The target is the antibiotic biosynthesis monooxygenase from Rhodococcus.

Target sequence: MIYEHAHITIDTDKRTDFEETFAWAKKYLLDANGGKTVELVRSIDHSGHYLLRVGWDSVEDHTVVFASSTNGKLLAAAIGDFFTETPYVVHFEETVV

Starting binder sequence: EKKLSPDELLDAFLKFFREFRKAYRENGDDAFEFIEENREEYLEIAKEFGIDEEEFRSVLEQLKGSKGDPRAFNRAFLKFFRKFAEKFDELLQ

Backbone model:
């Protein structure tokens, strides 16, 4: 299992709306082929910043399959307009220690 | 007769969602003319997903009621999107 980290930035005054939307839209990640776990956490350091952490079976399940899938299209439609800039996305292996 | 597959219906609806949100972002309240110009086409799509004409009209009125308030517009639009997505899941099941 690998982990997507997406660094999301939104306008601070839209936090409640974003969180409420993500609460129901996260199903599109959990229902995705290879999607296993979903966490959205607020940054302590930067207002309006979030870390979205998604566990995937493989990087390709996220970057190739999900991006063109029904679930990927639905998630993008639900939350994409909140972003003030393109999310910074990187992937990590499982915990080494 | 209408014969759109579930995948074709989803793509048409997502195209509508993307185009309308983009038009609203660029043109504000003038984007409502886009909806009215394509009203019958989008109603037919909505009916295929089990959203009847009264329900569709109610959503449009909520969107128009948010005129001049982009945050209210986005909340109303996402409520409509969620309702469509739930109907789409039912259609596939």
């Amino acid at each position: 299992m690998i982990y997507e980290h997406a660094h999301i930035t939104i306008d601070t005054d839209k936090r409640t709306d974003f969180e409420e939307t993500f609460a129901w839209a996260k199903k599109y990640l959990l229902d995705a082929n290879g999607g296993k776990t979903v966490e959205l956490v607020r940054s302590i350091d930067h207002s309006g910043h979030y870390l979205l952490r998604v566990g995937w079976d493989s990087v390709e399940d996220h970057t190739v399959v999900f991006a063109s899938s029904t679930n990927g299209k639905l998630l993008a439609a639900a939350i994409g307009d909140f972003f003030t800039e393109t999310p910074y996305v990187v992937h990590f292996e499982e915990t080494v220690v | 007769e209408k014969k759109l597959s579930p995948d074709e219906l989803l793509d048409a609806f997502l195209k509508f969602f993307r185009e309308f949100r983009k038009a609203y972002r660029e043109n504000g309240d003038d984007a409502f003319e886009f909806i009215e110009e394509n009203r019958e086409e989008y109603l037919e799509i909505a009916k295929e997903f089990g959203i009847d004409e009264e329900e569709f009209r109610s959503v449009l009125e909520q969107l128009k009621g948010s005129k001049g308030d982009p945050r209210a517009f986005n909340r109303a639009f996402l409520k409509f999107f969620r309702k469509f997505a739930e109907k789409f899941d039912e259609l596939l099941q």

All structures and outcomes here are computed predictions, and none has been tested experimentally.

The first mutant of the binder combines R18A in helix 1 with D30A in helix 2, where neither original residue keeps contact with the target. The pair is predicted to be tolerated, with essentially no change. The alanines make no lasting contact either, suggesting that these charges matter little to the interface. The starting binder remains the best design so far.

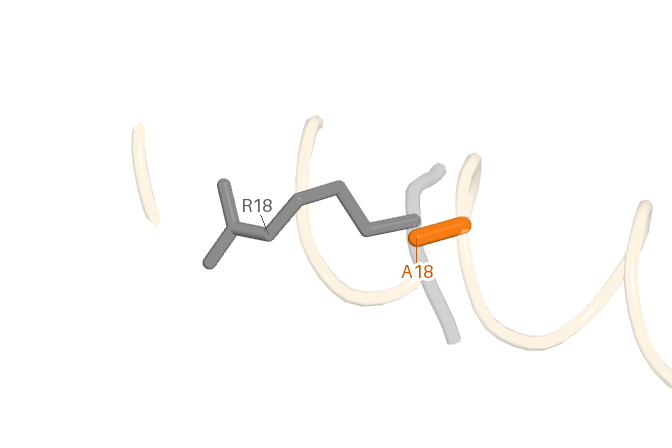
R18A, with no target residue near enough to draw; close-ups show old side chains in gray, new ones in orange and target residues in blue. These views use one predicted model apiece and draw its polar contacts as dashes; the description keeps to bonds found in a majority of the models.

N27T and L78M come next. Asn27 in helix 1 has no regular target partner, while Leu78 in helix 4 rests against the target's Ala78 and Phe82. This mutant is predicted to be damaging and is dropped. Met78 keeps Ala78 but loses Phe82, and the binder's Arg21 loses its hydrogen bond to the backbone of target Ala77. Flexible methionine may fill the site less well than branched leucine, though N27T could contribute.

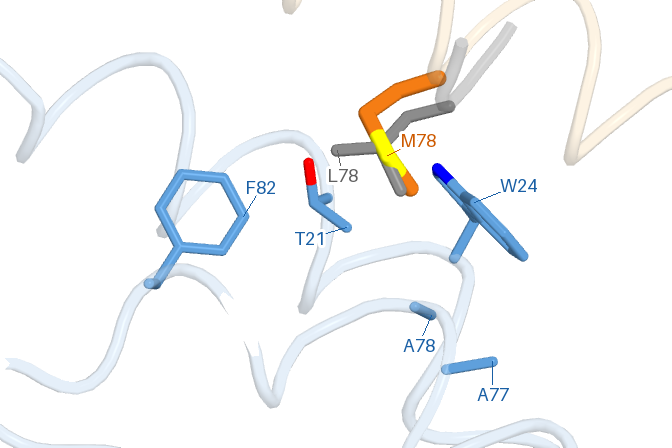
L78M with target Thr21, Trp24, Ala77, Ala78 and Phe82.

L14E replaces a helix 1 leucine lying against target Lys73, and the accompanying L78Y replaces the leucine on target Ala78 and Phe82. Together they are predicted to be severely damaging, and the binder cannot be placed reliably. Glutamate may be a poor partner for the lysine's hydrocarbon stem, or tyrosine may be too bulky for its site.

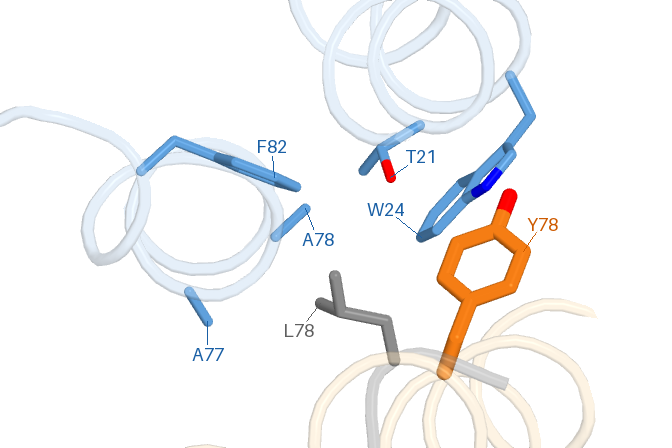
L78Y laid onto the earlier design's pose, with target Thr21, Trp24, Ala77, Ala78 and Phe82.

E26K reverses a charge in helix 1, at a glutamate with no consistent target contact. It is predicted to be damaging, and the binding mode becomes uncertain. The contacts do not explain why.

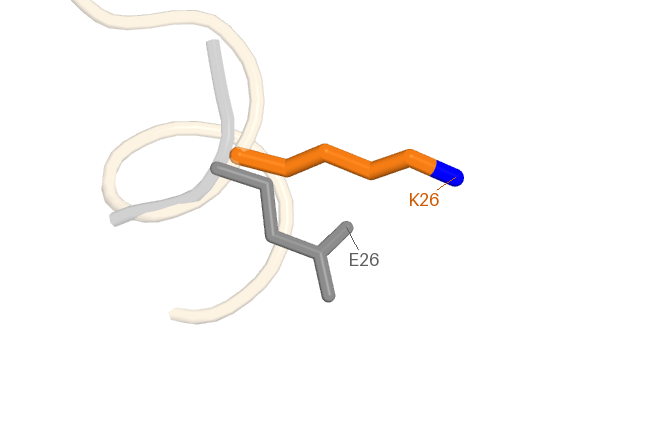
E26K laid onto the earlier design's pose, with no target residue close enough to draw.

Another mutant pairs R21F with L78M. Arg21 in helix 1 lies against target Asp81, forms a salt bridge with it and hydrogen-bonds to the backbone of target Ala77; Leu78 meets target Ala78 and Phe82. The combination is predicted to be highly damaging, and no dependable pose emerges. Phenylalanine can make neither of arginine's polar bonds, a plausible cause, although L78M may share the blame.

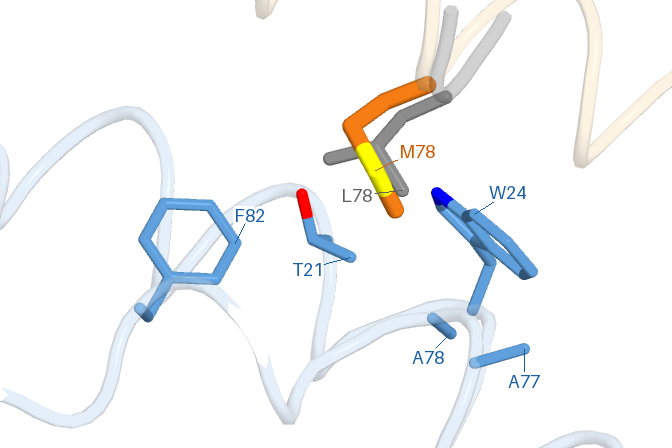
L78M laid onto the earlier design's pose, beside target Thr21, Trp24, Ala77, Ala78 and Phe82.

D89T, near the end of helix 4, replaces an aspartate that forms a salt bridge with target Lys27. The mutation is predicted to be advantageous, making this the best design so far. Thr89 gives up the bridge and only grazes target Leu74. Exposed salt bridges often contribute little, and a neutral side chain may sit more comfortably beside the leucine.

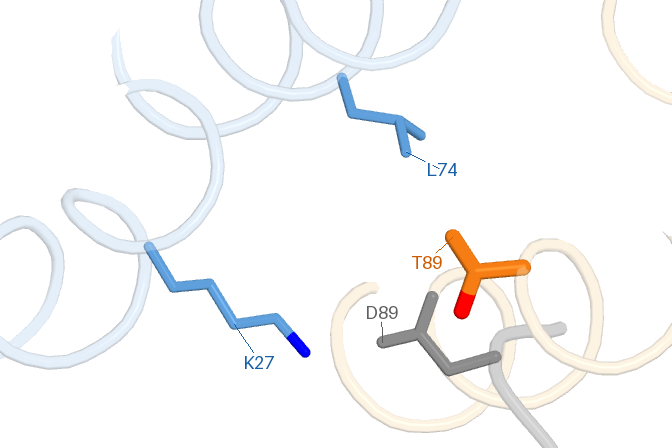
D89T with target Lys27 and Leu74.

On the D89T background, R75H and R82F alter helix 4. Arg75 lies against target Asp17 and forms a salt bridge with it, while Arg82 rests on target Trp24. This pair is predicted to be very damaging. His75 merely brushes target Glu20, and Phe82 contacts target Trp24 and Tyr28. The binder's Arg71 and Asn74 pick up target Glu20 and Asp17, respectively, but its Arg25 loses a salt bridge to target Asp81, and Leu78 leaves target Ala78 and Phe82. The helix seems to shift, trading central packing for less useful contacts.

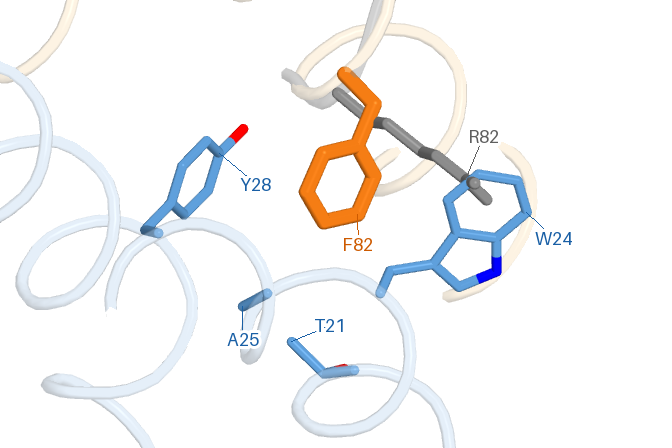
R82F with target Thr21, Trp24, Ala25 and Tyr28.

R82K keeps the positive charge of the residue resting on target Trp24. It is predicted to be damaging and is not kept. Lys82 still touches Trp24, and the binder's Leu10 and Ala85 gain target Leu74 and Trp24, respectively, but Leu78 loses target Ala78. Arginine's flat, charged guanidinium group may suit the tryptophan ring and hold the helix in place better.

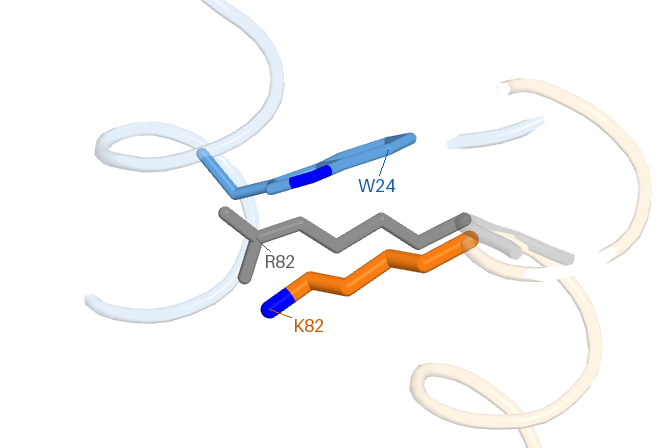
R82K with target Trp24.

D11Q and F88P are made together. In the best design so far, Asp11 in helix 1 only just reaches target Lys73, and Phe88 in helix 4 sits against target Thr70. The mutant is predicted to be severely damaging, with no trustworthy placement on the target. Proline removes the aromatic ring and tends to break helices, making it the likelier cause, but neither mutation is tried alone.

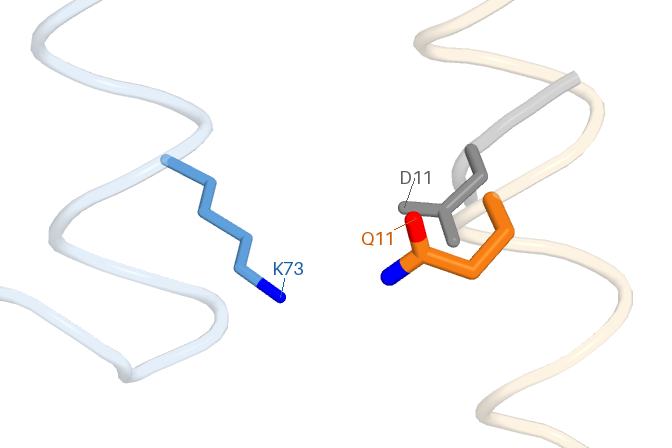
D11Q with target Lys73.

R75Q changes the arginine paired with target Asp17, while F81M changes a helix 4 ring nestled among target Trp24, Leu74, Ala77 and Ala78. They are predicted to be strongly damaging, leaving the pose unresolved. Losing the charge, the broad hydrophobic ring or both could account for this.

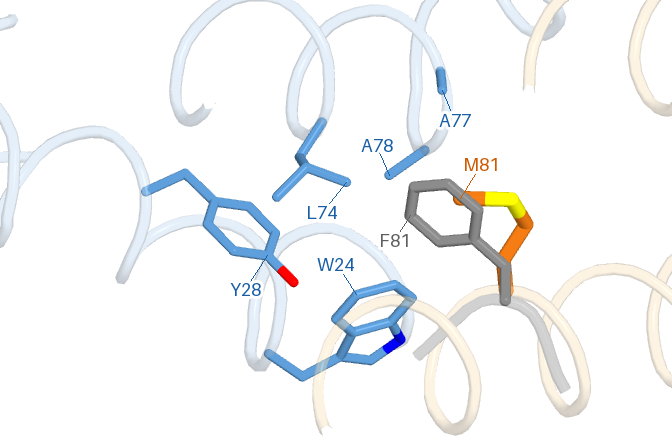
F81M with target Trp24, Tyr28, Leu74, Ala77 and Ala78.

The next mutant carries F13I and R71Q. Phe13 in helix 1 has no persistent target contact, and Arg71 in helix 4 forms a salt bridge with target Asp17. The pair is predicted to be highly advantageous and joins D89T in the best design so far. Ile13 stays off the target, Gln71 settles against the target's loop residue Lys14, and the binder's Phe81 loses target Trp24. Glutamine may avoid repulsion from the lysine while Arg75 still pairs with Asp17, or isoleucine may improve the binder's internal packing. Their contributions cannot be separated.

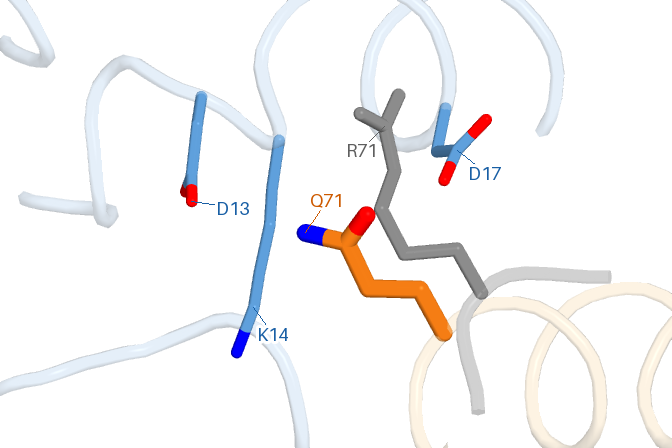
R71Q with target Asp13, Lys14 and Asp17.

In this new background, A85K replaces a helix 4 alanine that sits against target Leu74. The prediction is that it is very damaging, and no convincing complex forms. A long, charged side chain probably does not fit this close hydrophobic contact.

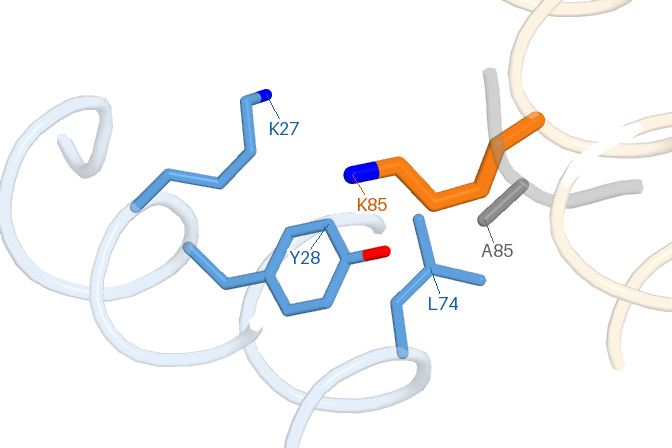
A85K laid onto the earlier design's pose, with target Lys27, Tyr28 and Leu74.

R75H is now made alone, replacing the arginine that packs and pairs with target Asp17. It is predicted to be damaging. His75 hydrogen-bonds to Asp17, and the binder's Phe81 regains target Trp24, but the salt bridge is gone. A shorter, mostly neutral side chain appears to be a poorer match for the aspartate.

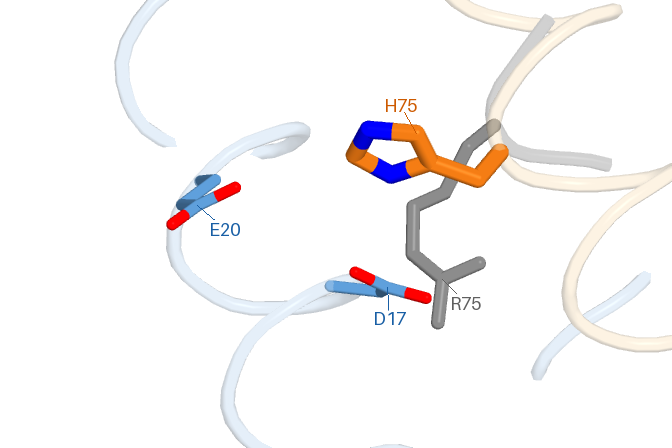
R75H with target Asp17 and Glu20.

R21N is combined with L78M. Arg21 holds target Asp81 and the Ala77 backbone, and Leu78 now touches target Thr21 as well as Ala78 and Phe82. This mutant is predicted to be severely damaging, and its position on the target is uncertain. Asparagine is polar but lacks arginine's reach and charge, which may compound any cost of the methionine.

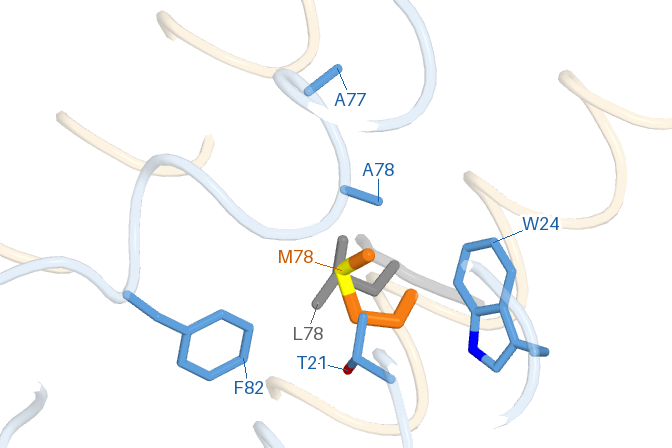
L78M among target Thr21, Trp24, Ala77, Ala78 and Phe82.

R21F by itself replaces the same arginine, bonded to target Asp81 and Ala77. It is predicted to be highly damaging. The ring lies against Asp81 without either polar bond, and the binder's Arg25 also loses its salt bridge to Asp81, although Phe81 recovers target Trp24. This site evidently needs charge and hydrogen bonding more than bulk.

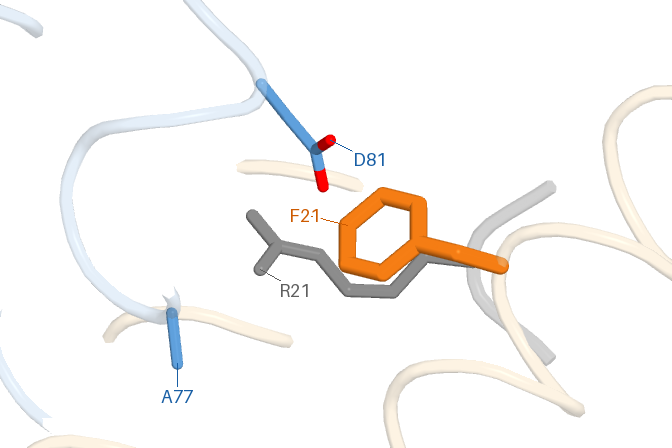
R21F with target Ala77 and Asp81.

E48N in helix 2 and F77G in helix 4 change residues with no sustained target contact. The mutant is predicted to be very damaging and is discarded. Neither new residue engages the target, yet the binder's Asp11 and Arg25 lose their salt bridges to target Lys73 and Asp81. Leu10 moves from target Lys73 to Leu74, and Phe81 regains target Trp24. Glycine may hollow out the binder's core and loosen helix 4, though an effect of E48N cannot be excluded.

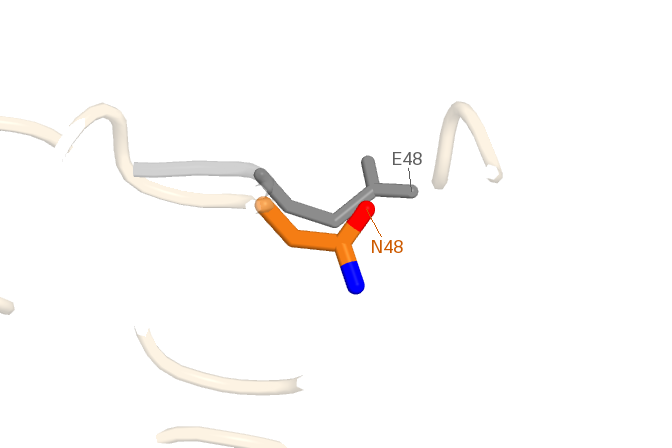
E48N, with the old binder laid onto the new pose and no target residue close enough to draw.

The best design overall carries F13I, R71Q and D89T. It is predicted to be much better than the starting binder, with a confidently modelled interface.

Final binder sequence: EKKLSPDELLDAILKFFREFRKAYRENGDDAFEFIEENREEYLEIAKEFGIDEEEFRSVLEQLKGSKGDPQAFNRAFLKFFRKFAEKFTELLQ

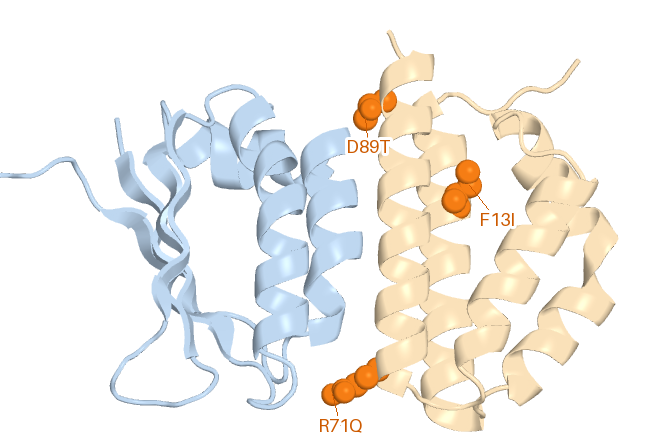
The final complex, with the target in pale blue, the binder in pale orange and side chains that differ from the start as orange spheres.

Against this target, the predictions favor a hydrophobic center on binder helix 4. Leu78 covers target Thr21, Ala78 and Phe82, Phe81 covers target Leu74, Ala77 and Ala78, and a small Ala85 fits against target Leu74. Of these, only position 85 was varied alone. Beside them, the binder's Leu10, Leu14 and Phe88 pack along target Thr70 and Lys73, with Asp11 pairing with the lysine.

Around this center, the predictions favor arginines: Arg21 on target Asp81 and the Ala77 backbone, supported by Arg25, with Arg75 on target Asp17 and Arg82 on target Trp24. Not every salt bridge is needed, since neutral Thr89 is preferred, and neutral Gln71 does well in combination with Ile13. The predictions argue against replacing Arg21, Arg75 or Arg82, putting lysine at position 26 or 85, and, less certainly, introducing proline or glycine into helix 4.